User: The target is a bacterial cyclic nucleotide-binding domain-containing protein.

Target sequence: MLLTIEKVLILKSVPIFASVPETQLVDLATIVESEDFSEGEVIIREGDLGTSMYIVASGKVRLFTNDTEMGTLGNRAVFGELAALDPEPRAASIEALEDCTLLRLDGESLYDLMSGNREVTRGIIRVLCDYTRKNLALAR

Starting minibinder sequence: SKVKRIAKEAVKLIEKKDPELAKQIKEIYKRTKEGVKIFKKLLGGDDSEETKKLLEKIFEQDMAIGIKKLIKMREEKGGKPYKKLDKLASKLLQ

Predicted complex (target, then binder):
């Protein structure tokens, strides 16, 4: 069970929300849902049409496609944000490597937050720019 | 503070009947107090009445919600002390 104050502190520690005024983080904390997953439980299945993004509050998850591991994510990591922003079938599966607590935010709520807060919008854009730079570096 | 007084009263109310619940209430109080303390530092020590009210409201709400969830986990064994505890938690939401 995550308390509202604990959600606020987690959200402050996530790069997307780092510049959001603290009082607005309280509003965000009230709309994000906490969800627990057991070790081995599938959180996102490749091909699904879900549009929620997730933040790892505690624990560790792995990303994989066709049983090929693509990486792991731990505390304060964000995933699923691309489908929350631009809905398409999930590109990879996400599985809990241990007992996890995640914060969940749907795409509609994310867009509502972005429209009311330029700092969230800038944080999202920074993440997308970082992806683009990484892909350009790999293509070289 | 209101949260400190109610937390102490809640522990006294239930500690003989359900000492594990009393321990869990103490743990929620510690978690909530520490979280509010950290958040206050992030606000740069802003002493405005608006900020004080926000911090107090968060403290009250989290404490009340925490106690109520703990009672719900024991609801099949409810009785007079658990009903009184629920009423105490509700005072934080007023």

Expert: All structures and binding outcomes here are computed predictions, not measurements.

User: Does F39R with I58V weaken or strengthen predicted binding to the target?

Expert: It is predicted to weaken binding greatly. In the starting design, our parent, binder Phe39 rests against target Ile5, Val8, Leu9, Glu22 and Val26, while binder Ile58 meets Ile5 and Val26. The variant has no reliable bound structure. A charged arginine probably suits this largely hydrophobic patch poorly, and valine offers less packing surface.

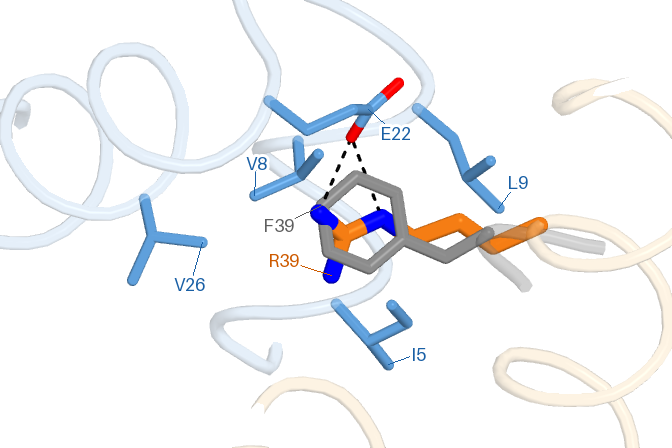
F39R with target Ile5, Val8, Leu9, Glu22 and Val26, showing the old side chain in gray, the new in orange and target residues in blue. These views use one predicted model apiece and draw its polar contacts as dashes; only those that persist from model to model count as bonds in the text.

User: Is the F39K, I58A variant expected to bind less well than the parent?

Expert: Yes, much weaker binding is predicted, and its placement is uncertain. Again a positive charge replaces the binder's aromatic ring while position 58 shrinks, plausibly stripping cover from target Ile5 and Val26.

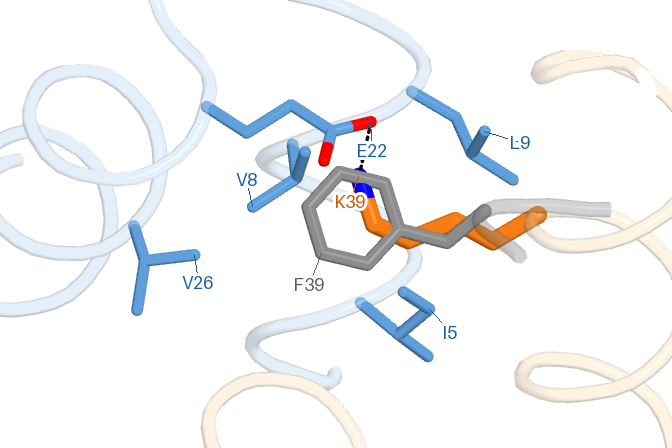
F39K with target Ile5, Val8, Leu9, Glu22 and Val26.

User: Assess whether the I38L, I58Y variant is likely to gain or lose affinity.

Expert: It is likely to lose a great deal, with no dependable docking predicted. The parent's Ile38 contacts target Leu9, and leucine keeps that hydrophobic character. Tyrosine is the bigger change and may be too bulky beside target Ile5 and Val26, though either mutation could be responsible.

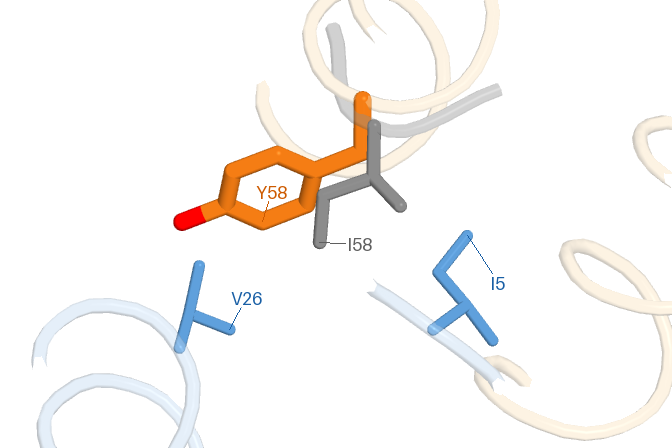
I58Y with target Ile5 and Val26.

User: How do R31K and G35L alter the interaction?

Expert: The modelled interaction is sharply diminished, and the bound arrangement is unclear. The parent's Arg31 hydrogen-bonds to the backbone of target Met1, lies against Leu3 and forms a salt bridge with Glu6. Lysine keeps the charge but lacks arginine's broad hydrogen-bonding group. Binder Gly35 grazes target Ile5 and Leu9, so leucine may crowd them.

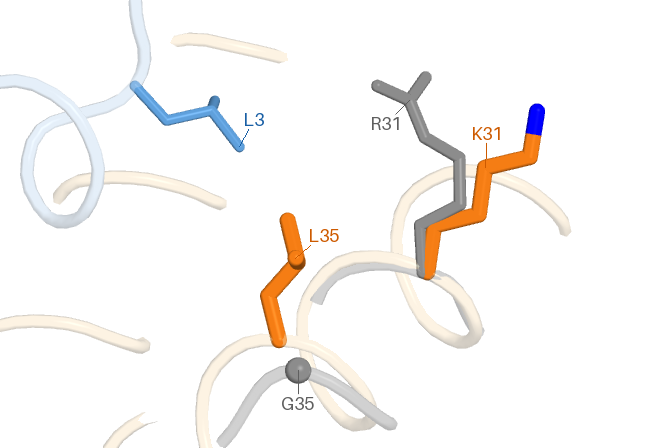
R31K and G35L with target Leu3, the parent overlaid on the variant's pose.

User: Is R31F with D62E expected to enhance or reduce affinity?

Expert: It is expected to reduce affinity severely, leaving no trustworthy pose. Phenylalanine cannot reproduce the polar contacts of binder Arg31. The parent's Asp62 touches target Leu3 and hydrogen-bonds to the Thr4 side chain and the backbone of Thr4 and Ile5. Those residues begin a helix, where exposed backbone NH groups welcome an acceptor, and the longer glutamate may overshoot them.

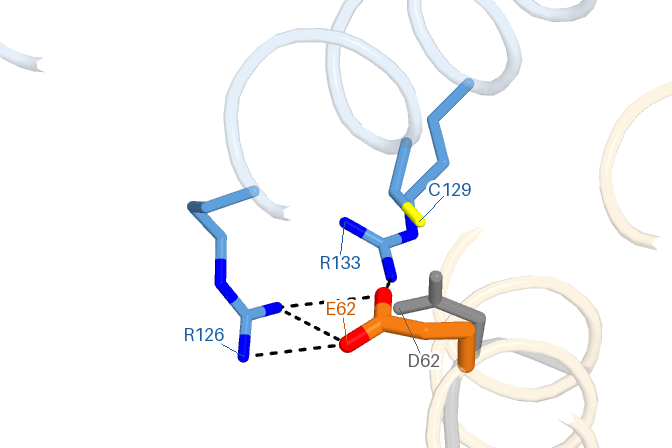
D62E with target Arg126, Cys129 and Arg133, the parent overlaid on the variant's pose.

User: Is predicted binding worse or better with G35V and F39H?

Expert: Much worse, according to the prediction, which settles on no clear complex. Branched valine may obstruct the close approach to target Ile5 and Leu9, while histidine offers that hydrophobic patch a smaller, more polar ring than binder Phe39.

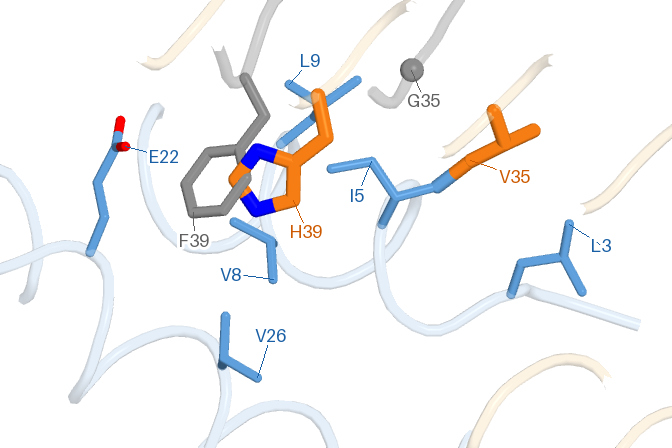
F39H and G35V with target Leu3, Ile5, Val8, Leu9, Glu22 and Val26.

User: Does L54M with D62E weaken or strengthen modelled binding?

Expert: Predicted binding weakens greatly, and the new contacts cannot be assigned. The parent's Leu54 leans on target Thr23, and methionine is a more flexible replacement. Glutamate at binder position 62 recurs in a poor variant, suggesting that length matters near target Thr4, although that mutation never appears alone.

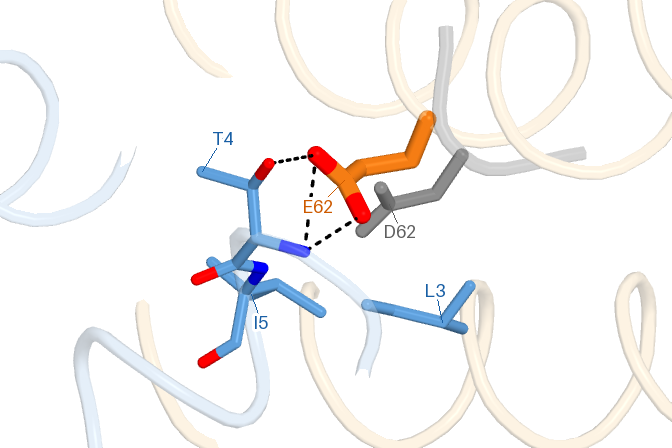
D62E with target Leu3, Thr4 and Ile5.

User: Is weaker binding expected from L42H with G66W?

Expert: Yes, far weaker binding is predicted, without a reliable pose. In the parent, Leu42 only brushes target Leu9, Lys12 and Glu22, and Gly66 just reaches target Met1. Losing such light contacts explains little, but tryptophan may be too large beside the target's N-terminus.

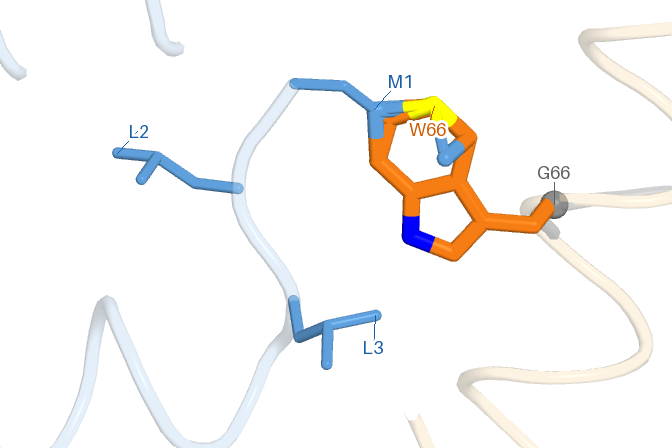
G66W with target Met1, Leu2 and Leu3, the parent overlaid on the variant's pose.

User: Assess whether K57E with D62S is likely to gain or lose affinity.

Expert: It is predicted to gain affinity, and this variant becomes the parent. Binder Ser62 keeps a hydrogen bond to the backbone of target Ile5 and packs against that residue, giving up aspartate's bonds to Thr4. Elsewhere, binder Phe39 and Leu42 gain contact with target Lys12, and binder Ile58 with target Thr4.

The smaller serine may let the helices settle more snugly. Binder position 57 has no consistent target contact before or after, but its charge reversal could still contribute.

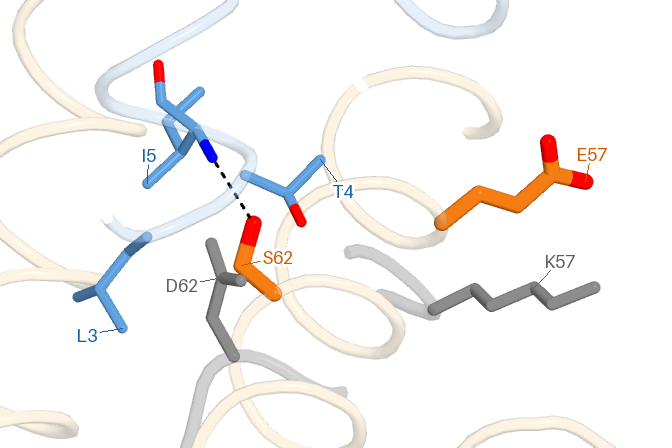
D62S and K57E with target Leu3, Thr4 and Ile5.

User: State how G35F and L43V alter the interaction.

Expert: The predicted interaction is greatly diminished, with the binder's position unresolved. Phenylalanine probably needs more room than binder Gly35 has beside target Ile5 and Leu9. Shortening binder Leu43 may also cost its contact with target Glu22.

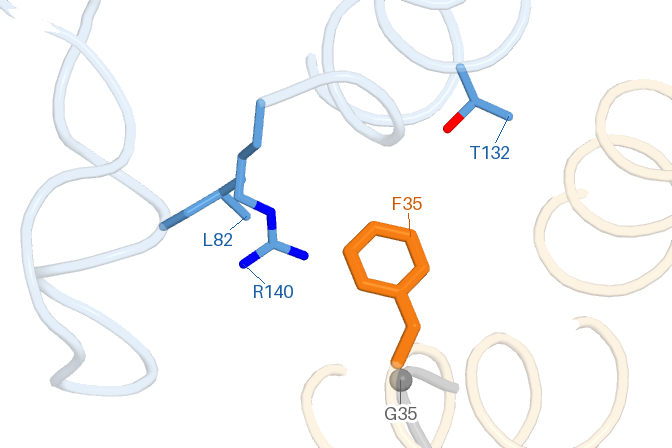
G35F with target Leu82, Thr132 and Arg140, the parent overlaid on the variant's pose.

User: Is F39H with G66F expected to be affinity-enhancing or affinity-reducing?

Expert: It is expected to be strongly reducing, and no dependable complex emerges. This parent's Phe39 spans target Ile5, Val8, Leu9, Lys12 and Glu22, which histidine may cover poorly. A ring replacing binder Gly66 could also crowd target Met1 and Leu3.

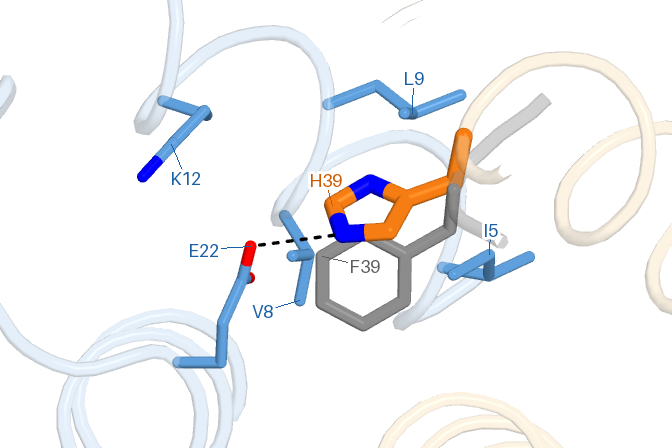
F39H with target Ile5, Val8, Leu9, Lys12 and Glu22.

User: Is predicted binding worse or better with R31F and L54F?

Expert: Computed binding is far worse, and the docking is uncertain. Phenylalanine cannot supply binder Arg31's salt bridge to target Glu6 or its hydrogen bond to Met1. At binder position 54, a rigid ring may fit against target Glu22 and Thr23 less well than leucine.

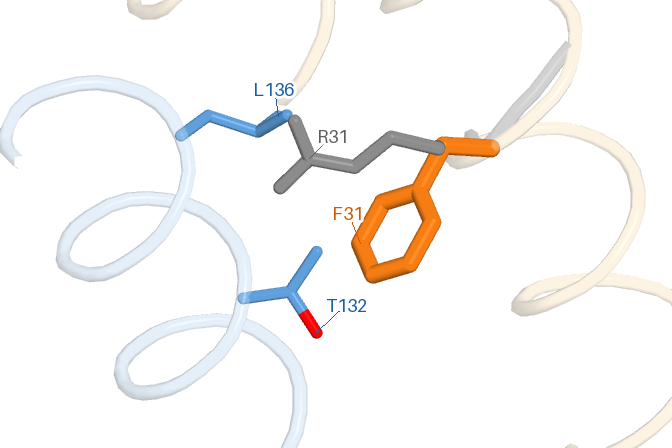
R31F with target Thr132 and Leu136, the parent overlaid on the variant's pose.

User: Does G35E with K69R weaken or strengthen predicted binding?

Expert: It weakens modelled binding sharply, leaving no credible pose. Glutamate would bring bulk and charge beside hydrophobic target Ile5 and Leu9. The parent's Lys69 touches target Met1 and sits near the positive Lys7, so arginine would preserve any repulsion there.

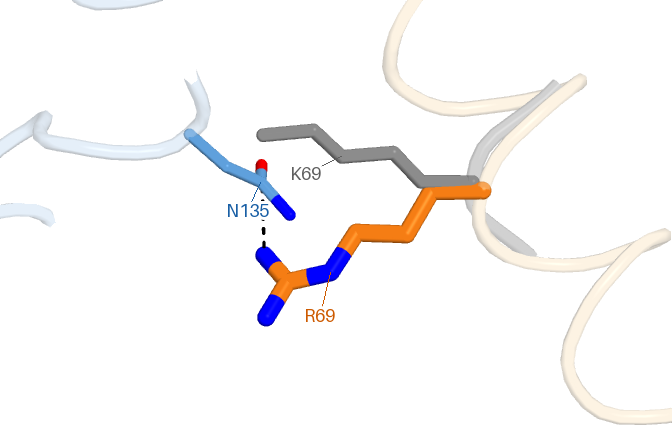
K69R with target Asn135, the parent overlaid on the variant's pose.

User: Is the F39Q, K69W variant expected to bind less well than the parent?

Expert: Yes, much weaker binding is predicted, with no settled geometry. Tryptophan removes the positive charge near target Lys7 but adds bulk by Met1. Polar glutamine probably cannot replace binder Phe39's hydrophobic packing, consistent with the other replacements there.

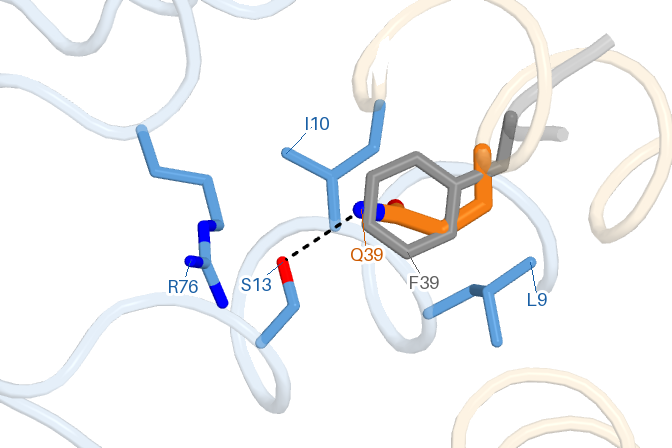
F39Q with target Leu9, Ile10, Ser13 and Arg76, the parent overlaid on the variant's pose.

User: Is the Q61R, G66D variant likely to gain or lose affinity?

Expert: It is predicted to gain affinity, and both mutations carry forward into the new parent. Binder Gln61 only skims target Thr4, Val26 and Thr30, whereas Arg61 forms a salt bridge with target Asp27, hydrogen-bonds to the Thr23 backbone and lies against Val26. Binder Asp66 replaces glycine's glancing contacts with packing against target Leu3 and Thr4, plus hydrogen bonds to Thr4's backbone and side chain.

Packing shifts elsewhere too: binder Thr32, Ser62 and Ile65 pick up target Ile5, Thr4 and Thr30 respectively, while binder Phe39, Leu42 and Ile58 release target Ile5, Lys12 and Thr4. Both new polar anchors plausibly help.

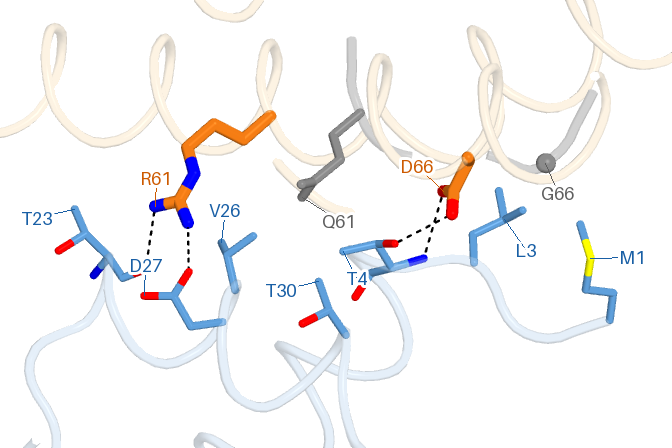
Q61R and G66D with target Met1, Leu3, Thr4, Thr23, Val26, Asp27 and Thr30.

User: How do I65V and D66V alter the interaction?

Expert: The predicted interaction is greatly diminished. Binder Val65 retains isoleucine's contact with target Thr30. Binder Val66 still touches target Leu3 but loses the packing and hydrogen bonds with Thr4, making that mutation the likelier cause.

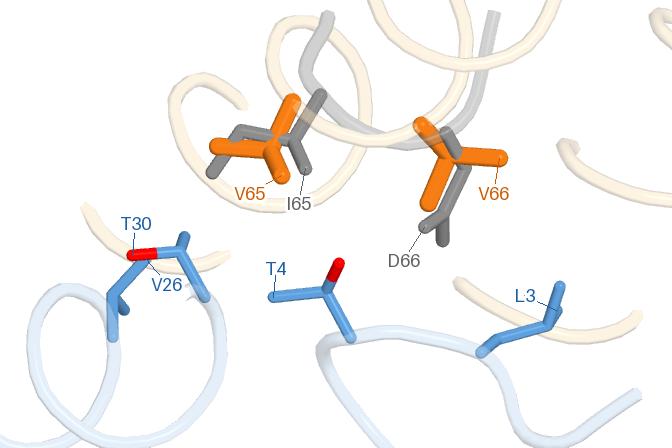
D66V and I65V with target Leu3, Thr4, Val26 and Thr30.

User: Is T32I with E57D expected to enhance or reduce affinity?

Expert: It is expected to do neither, so the parent stays. Binder Ile32 meets target Ile5 as threonine does, and binder Asp57 loses only a faint contact with target Thr23. Binder Leu42 regains target Lys12, while binder Arg61 loses its bond to the target Thr23 backbone. These small changes may offset one another.

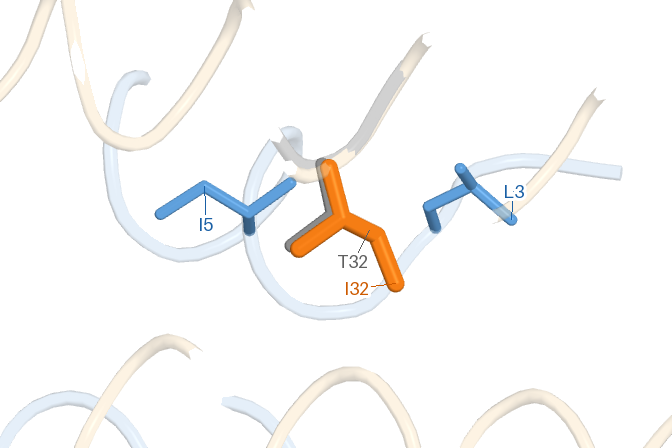
T32I with target Leu3 and Ile5.

User: Is modelled binding worse or better with I38Y and D66G?

Expert: It is predicted to be worse. Binder Tyr38 keeps the contact with target Leu9, but glycine loses the bonds to target Thr4 and only grazes Met1 and Leu3. Binder Arg61 loses its backbone hydrogen bond, and binder Ser62 and Ile65 lose packing. Renewed contacts from binder Phe39, Leu42 and Ile58 apparently do not compensate.

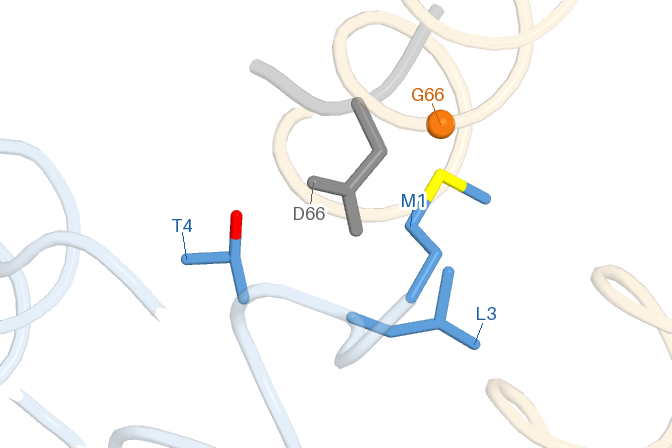
D66G with target Met1, Leu3 and Thr4.

User: Does L42V with D66G weaken or strengthen computed binding?

Expert: It weakens predicted binding. Binder Val42 meets target Lys12 more firmly than leucine does, and binder Ser62 gains a bond to the target Thr4 backbone. However, binder Gly66 makes no lasting contact, binder Arg61 releases target Thr23 and Val26, and binder Phe39 trades target Lys12 for Ile5. Since D66G accompanies a decline with different partners, the aspartate probably matters.

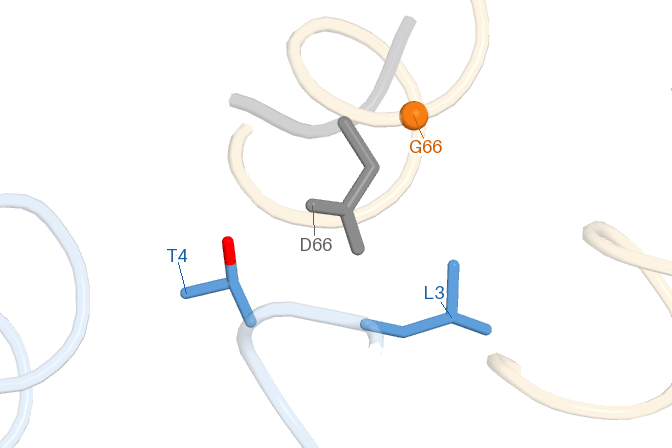
D66G with target Leu3 and Thr4.

User: Which design is best overall?

Expert: The design carrying K57E, Q61R, D62S and G66D is predicted to bind far better than the start, with a confidently modelled interface.

Its sequence: SKVKRIAKEAVKLIEKKDPELAKQIKEIYKRTKEGVKIFKKLLGGDDSEETKKLLEEIFERSMAIDIKKLIKMREEKGGKPYKKLDKLASKLLQ

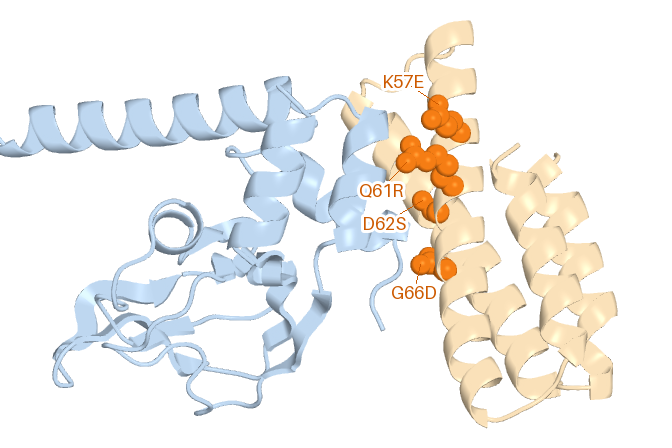
The final complex, with the target in pale blue, the binder in pale orange and side chains that differ from the start as orange spheres.

User: What does this target want from a binder?

Expert: The predictions favor a hydrophobic center flanked by polar anchors, presented by the binder's second and third helices. Binder Phe39, supported by Val36, Ile38 and Ile58, covers the patch formed by target Ile5, Val8, Leu9 and Val26. Binder Leu43 and Leu54 extend the packing over target Glu22 and Thr23.

Around that center, they favor binder Arg31 for target Glu6 and the Met1 backbone, binder Arg61 for target Asp27, and binder Asp66 as a short hydrogen-bond acceptor at target Thr4, with a small serine nearby at binder position 62.

Because the mutations come in pairs, individual preferences remain inferences. On the binder, the predictions argue against polar or charged replacements for Phe39, adding a side chain at Gly35, replacing Arg31, resizing Ile58, glutamate at 62, and hydrophobic residues or a return to glycine at 66.